Minibinder mutations against ribosome-binding factor A

A loop tyrosine is the landmark of this site on ribosome-binding factor A from Thermoprotei, where it adjoins a hydrophobic patch of leucine and phenylalanine. The binder was an 89-residue helical miniprotein. All structures and binding outcomes here were computed, not measured.

Target sequence: MEKGILLNKLTRAEEALRKVVVPGYNIDVISSGIVSKLRISNDGRKLAVYLNFSSKEPACLFRRFISDTVWSTIAENIRDTLVNISLFDEVLVLDDSSESLLIQLE

Starting binder: SIEELAEELAKRVVERFKSEGFKPSFLLSGSPEAAKELVEIFMSFAAEELGEGSPEKLEEALEEDPELREIFLKGYQKFVQMLKKEAQQ

This is the structural model for those sequences.
């Protein structure tokens, strides 16, 4: 029940992210491997999106070859998209390896 | 051209992907975990098609050759697009 609600919110978040494209490459941020994982709070009000920004794994190809400017745009588009679906009070975008915020929150 | 080479690479990898028994619909479920597997598979088959000997050697070549890098990245983009088209059938 409660877990089913959280899973539904995560599924809807993933569906929204599949509409966010990587600049220059007509591929979404999920299919590209840029998104590492999503984490939702126990009350369902906060969503953390972890990106393969500083990953050293060979499977993180777009990480190594797109510019920092493109990464900034991707992070902002992810946050804006997820804020716009109105399921969460707070959306954080983080580097998966360091857990550092990729967008300044105010 | 880079676009033509990228398309050729993607087509060859799709053929290998299917000949090895992989199902497009399974890997296009849309999760980050499925995407990671798809990238790893593409890396492995692309290394063979590009004659690099291993994924590690291909990665080294990509670090040093911007043109090859673009062929590879656009190749992956086209590979995903081809698989999505196949999954709709």

That tyrosine is the target's Y25, and the patch is its L61, F62 and F65. The binder's helix 5 ran across both, helix 4 lay by the target's R64, and helix 3 covered a stretch including the target's S31, V35 and A59. Each variant was built on the running best, initially the starting binder, and all mutations were in the binder.

1. Modeling suggested that, with S29A and E40L, the binder roughly retained its affinity. Position 29, in helix 2, only grazed the target's R18 either way. In helix 3, leucine kept the glutamate's contact with the target's A59 and reached P58 too, but the extra nonpolar contact brought no evident benefit. The starting binder stayed the running best.

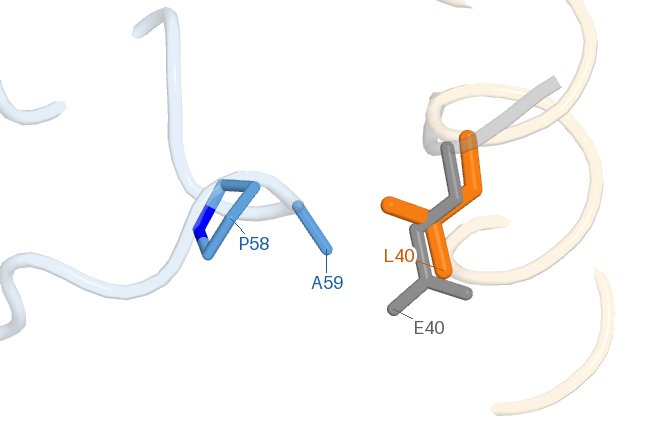
E40L by the target's P58 and A59, with the old side chain gray, the new one orange and target residues blue. Throughout, dashed lines are the polar contacts of just the one model drawn; the text follows the consensus of the predictions, so the two can differ.

2. When P32L and E63W were introduced, predicted binding declined. In helix 3, proline had touched the target's V35 and S36, whereas leucine met I30, V35 and K37. In helix 4, tryptophan lay against the target's R64 and F65 but gave up the glutamate's salt bridge to R64. Losing that charge pair may have outweighed the added surface, and both mutations were dropped.

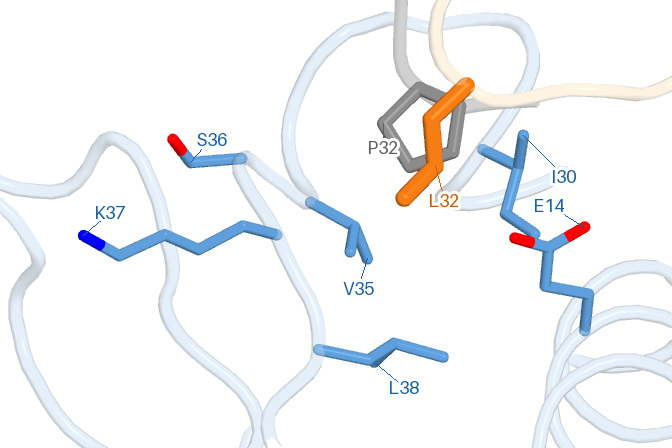
P32L near the target's I30, V35, S36 and K37.

3. Carrying F72Q and Y76W, the binder saw its predicted affinity fall sharply. In helix 5, F72 had rested on the target's L61, while Y76 touched I27 and F62 and hydrogen-bonded to the S31 backbone. The variant could not be placed reliably, so its contacts are unknown. Glutamine removed a hydrophobic ring and tryptophan removed the hydroxyl, and either could have mattered.

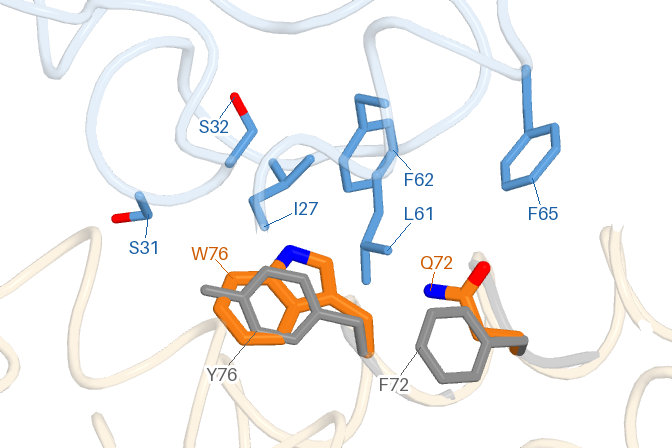
Y76W and F72Q, laid onto the earlier pose, near the target's I27, S31, L61 and F62.

4. With I2V and F72Y installed, the design proved a better binder in the prediction. Position 2, in helix 1, made no lasting target contact. Tyrosine sat on the target's L61 as phenylalanine had, and the binder's M43 picked up the target's P58. The hydroxyl showed no bond to the target, so the contacts explain little. This became the running best.

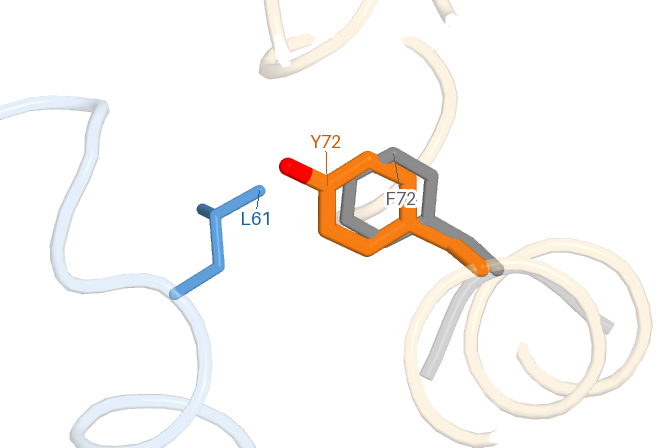
F72Y beside the target's L61.

5. Modeling suggested that E40R with Y72F cost the binder affinity. E40 had touched the target's A59 while sitting near its like-charged E57. Arginine might have been expected to suit that neighbor, but it made no consistent contact. F72 still met the target's L61. Either the lost A59 contact or the reversal at 72 could account for the decline.

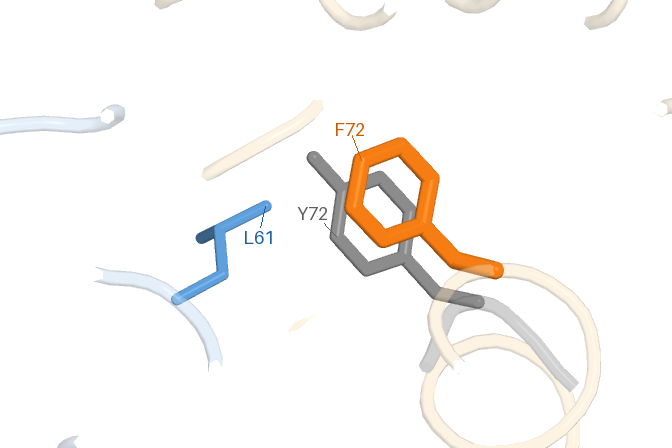
Y72F beside the target's L61.

6. When L62F and L73N went in, predicted binding dropped steeply. Phenylalanine at 62, in helix 4, kept the leucine's contacts with the target's L61 and F65. L73, in helix 5, had nestled among the target's Y25, F62 and F65, and asparagine gained a hydrogen bond to Y25 but lost F65. A short polar amide probably suited that aromatic cluster poorly.

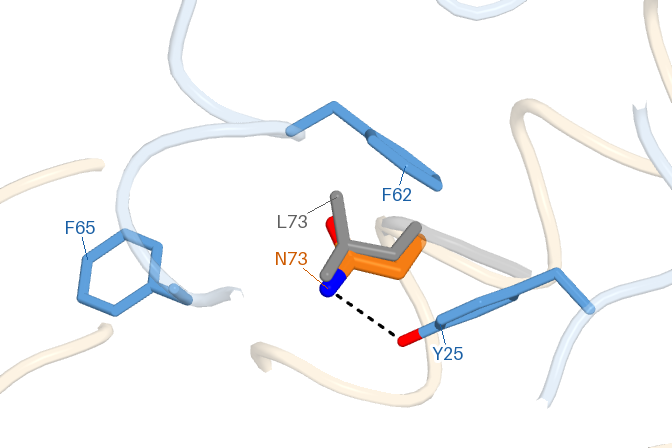
L73N among the target's Y25, F62 and F65.

7. Given E70M and Q81N, both in helix 5, the binder's predicted affinity held steady. Methionine gave up E70's hydrogen bond to the target's Y25 and only brushed the ring, while asparagine preserved Q81's bond to the target's N26 backbone. The Y25 bond therefore looked dispensable here, and a shorter amide seemed adequate at 81. Neither mutation was kept.

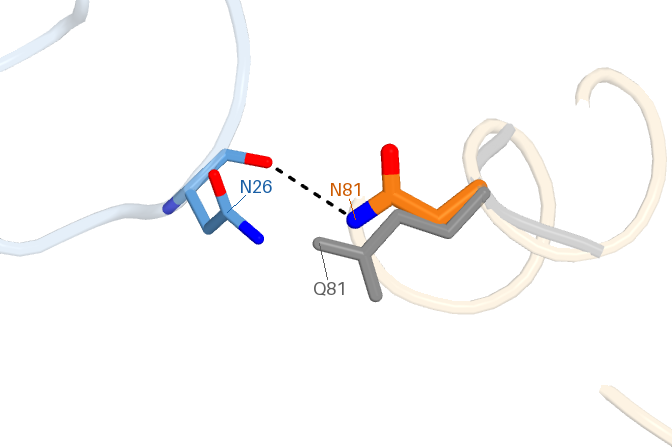
Q81N next to the target's N26.

8. With R69Y and L73M in helix 5, the design was predicted to be an inferior binder. Tyrosine kept the arginine's contact with the target's F65 and hydrogen-bonded to the L61 backbone. Methionine held the target's Y25 and F62 but exchanged F65 for L61. The binder also lost the E59 salt bridge to R64, the L62 contact with F65 and the E70 bond to Y25, suggesting a wider disturbance.

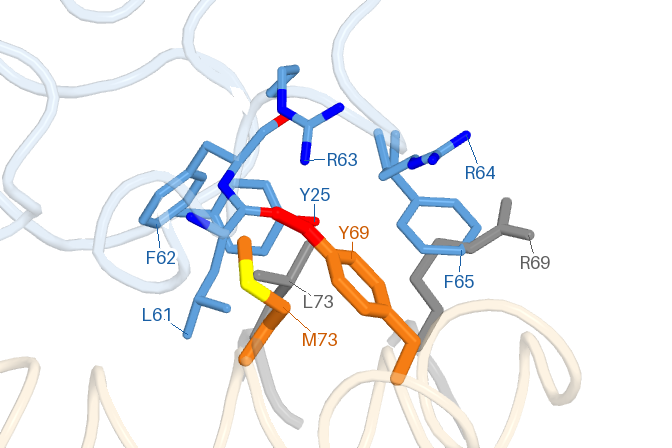
L73M and R69Y near the target's Y25, L61, F62 and F65.

9. Modeling suggested that, upon E59G and L62E in helix 4, the binder lost affinity. Glycine gave up E59's contact with the target's P58 and its salt bridge to R64, and it generally destabilizes helices. Glutamate at 62 still reached the target's F65 but no longer L61, placing a charge at a hydrophobic patch. Both changes were plausible liabilities.

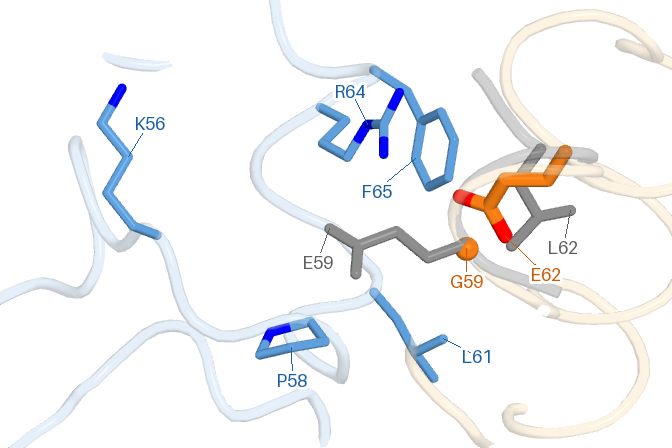
E59G and L62E facing the target's P58, L61, R64 and F65.

10. When R69I and L73M were introduced, predicted binding declined severely. Isoleucine touched the target's F65 as arginine had, and methionine met the same Y25, F62 and F65 as leucine, so the contacts do not explain the drop. The variant shared L73M with variant 8 yet fared worse, which hinted that the residue at 69 mattered.

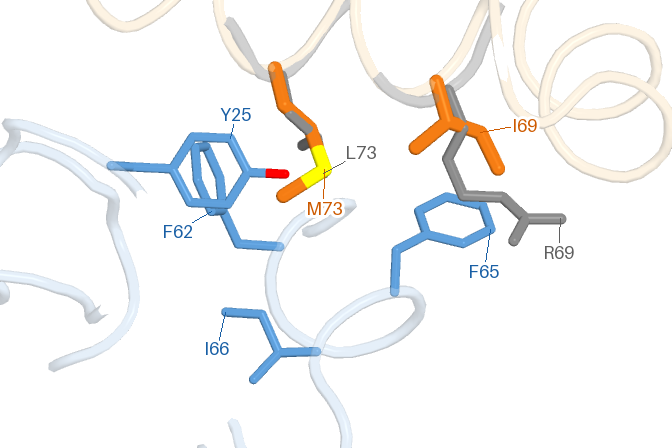
L73M and R69I near the target's Y25, F62 and F65.

11. Once the binder carried L28P and V39N, its predicted affinity rose. Position 28, in helix 2, stayed off the target as either residue. In helix 3, asparagine kept the valine's contact with the target's A59 and added a hydrogen bond to the S32 backbone, which valine's side chain cannot make. That bond may explain the gain, although the proline could have helped shape the binder. Both joined the running best.

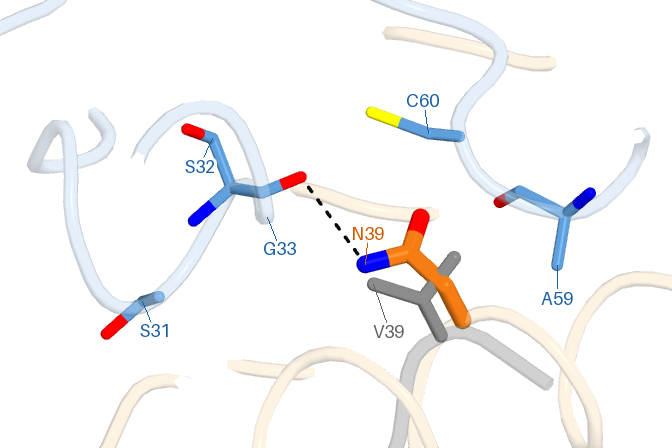
V39N by the target's S32 and A59.

12. With E70A and Y72F installed, the design came out a weaker binder in the prediction. Alanine lost the hydrogen bond to the target's Y25, while phenylalanine stayed on L61. Since variant 7 had shed the same bond without evident cost, suspicion fell on Y72F, also present in variant 5, though it was never tested alone.

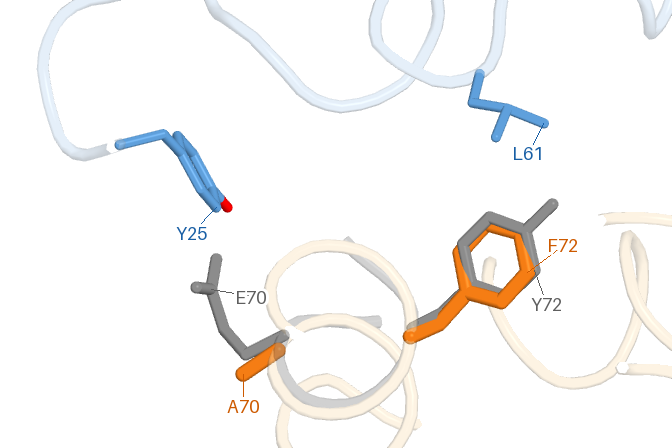
Y72F and E70A near the target's L61 and Y25.

13. Modeling suggested that P32A with Q81E lowered affinity. Proline had touched the target's I30, V35 and S36, but the smaller alanine reached only V35. Glutamate still hydrogen-bonded to the target's N26, though no longer to its backbone. Thinner packing at 32 or the loss of the amide at 81 may have been responsible.

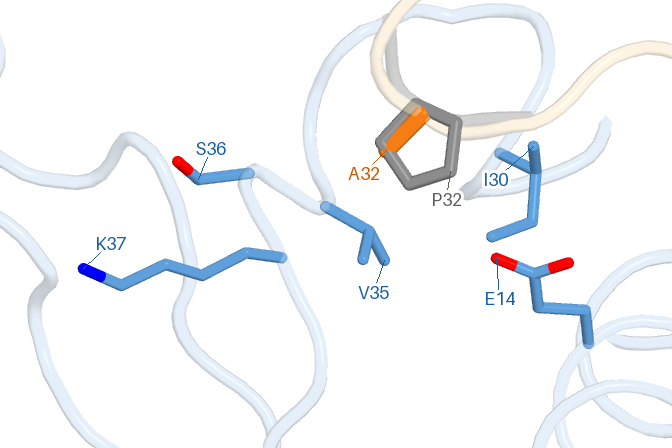
P32A near the target's I30, V35 and S36.

14. When E70L and Y72I were introduced, predicted binding weakened. Leucine merely skimmed the target's Y25, without the glutamate's hydrogen bond. Isoleucine still met the target's L61, but the binder's neighboring L73 lost F65. A branched side chain at 72 may have seated helix 5 less well than tyrosine did.

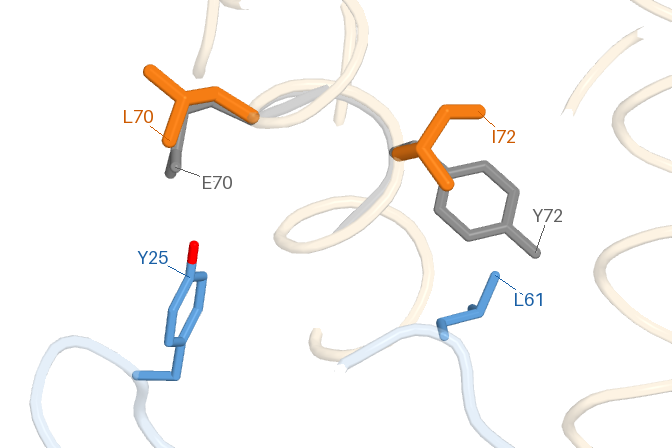
Y72I and E70L near the target's L61 and Y25.

15. Carrying L73F and Y76W, the binder suffered a large fall in predicted affinity. Both larger side chains kept their predecessors' nonpolar contacts, but tryptophan lost the hydrogen bond to the target's S31 backbone. Along helix 5, E70 and K74 let go of the target's Y25, and Q81 lost its bond to the N26 backbone. The added bulk probably pushed the helix away from that loop.

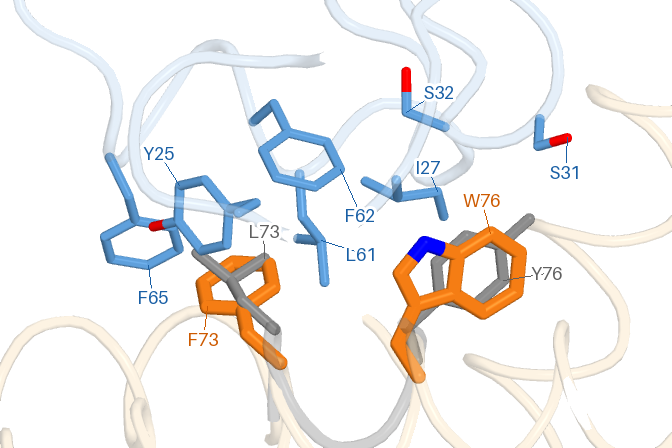
L73F and Y76W among the target's Y25, I27, S31, F62 and F65.

16. With N39W and Y76Q installed, the design was predicted to be a far poorer binder. No dependable binding arrangement emerged. N39 and Y76 had hydrogen-bonded to the target's backbone at S32 and S31, respectively. Tryptophan may have been too large for the first spot, and glutamine lacked the ring that had lain against the target's I27 and F62.

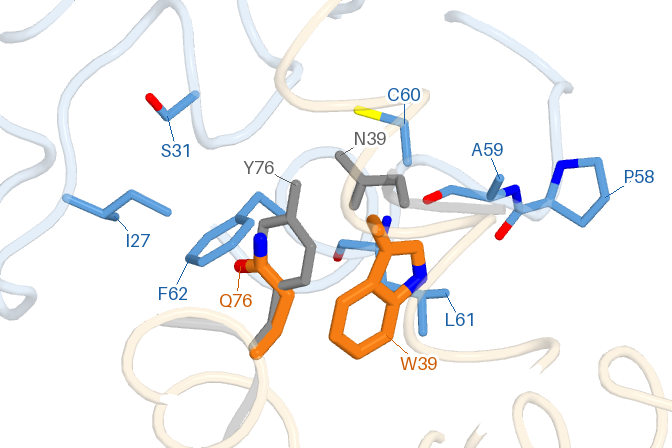
Y76Q and N39W, laid onto the earlier pose, near the target's I27, S31, A59 and F62.

17. Modeling suggested that, upon M43A and L73M, the binder gained affinity. Alanine, in helix 3, kept the target's L61 but released P58. Methionine at 73 held the target's Y25, F62 and F65 but released L61. Meanwhile the binder's L58 and E59 reached L61, and E63 reached F65, so trimming 43 may have let helix 4 settle closer. This became the running best, suggesting that the R69 mutations had hurt variants 8 and 10, or that M73 needed A43.

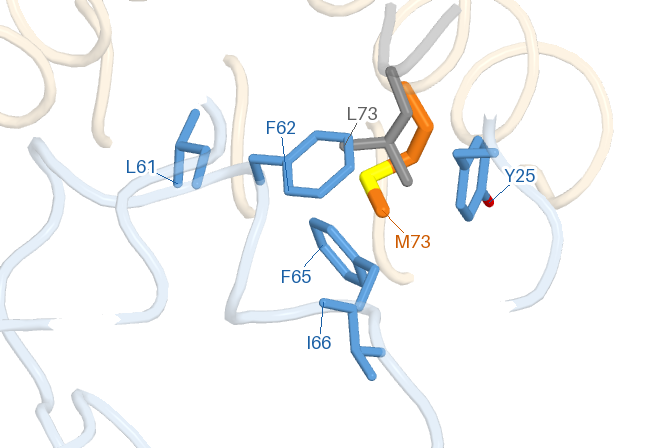
L73M among the target's Y25, L61, F62 and F65.

18. When M73N and Q77N were introduced into helix 5, predicted binding fell steeply. The model gave no trustworthy placement. M73 had occupied the target's aromatic cluster, while Q77 lay against Y25 and N26 and hydrogen-bonded to the N26 backbone. As in variant 6, asparagine at 73 was the likely problem, though shortening 77 could have contributed.

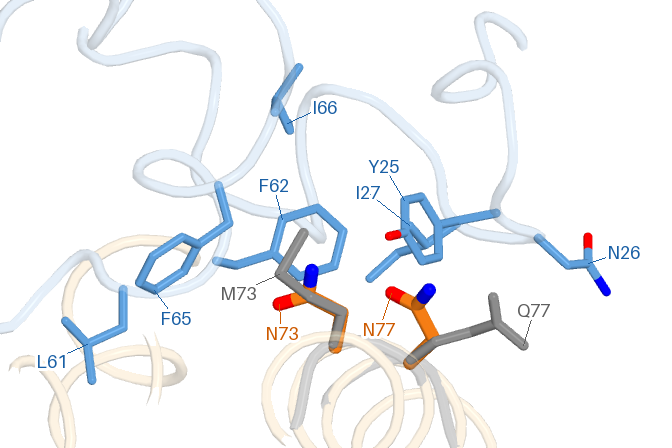
M73N and Q77N, laid onto the earlier pose, near the target's Y25, N26, F62 and F65.

19. Given P32I and Q77A, the binder's predicted affinity stayed about level. Isoleucine kept the target's V35 and S36 and traded I30 for K37. Alanine gave up the target's Y25 and N26, including the backbone bond, and touched I27 instead. Unless the two changes offset each other, Q77's bond was not essential. The running best was unchanged.

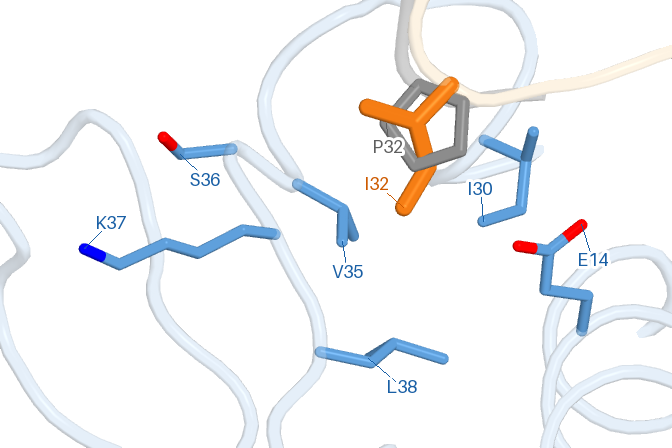
P32I near the target's I30, V35, S36 and K37.

The best design overall was variant 17, carrying I2V, L28P, V39N, M43A, F72Y and L73M. It was predicted to bind far better than the starting binder, with a confidently modeled interface.

Final binder: SVEELAEELAKRVVERFKSEGFKPSFLPSGSPEAAKELNEIFASFAAEELGEGSPEKLEEALEEDPELREIYMKGYQKFVQMLKKEAQQ

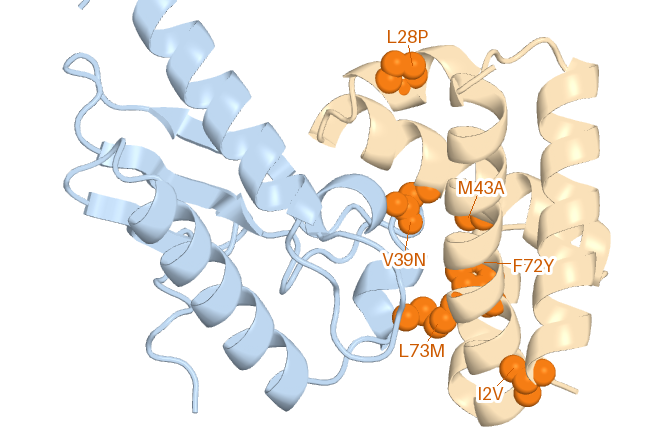
The final complex, with the target pale blue, the binder pale orange and side chains that differ from the start as orange spheres.

For this target, the predictions favored an interface carried by the binder's helix 5, with the caveat that mutations always came in pairs. That meant methionine or leucine at 73 against the target's Y25, F62 and F65, tyrosine at 76 to cover I27 and F62 and bond to the S31 backbone, tyrosine at 72 on L61, and arginine at 69 by F65. In helix 3, they favored asparagine at 39 for the target's S32 backbone, alanine at 43 alongside M73, and proline or isoleucine at 32. In helix 4, they favored leucine at 62 and glutamates at 59 and 63 facing the target's R64. Positions 29, 70 and 77 looked more forgiving, and either amide served at 81. The changes to avoid, going by the predictions, were asparagine or phenylalanine at 73, replacing Y76, Y72 or R69, and removing the acids that pair with R64.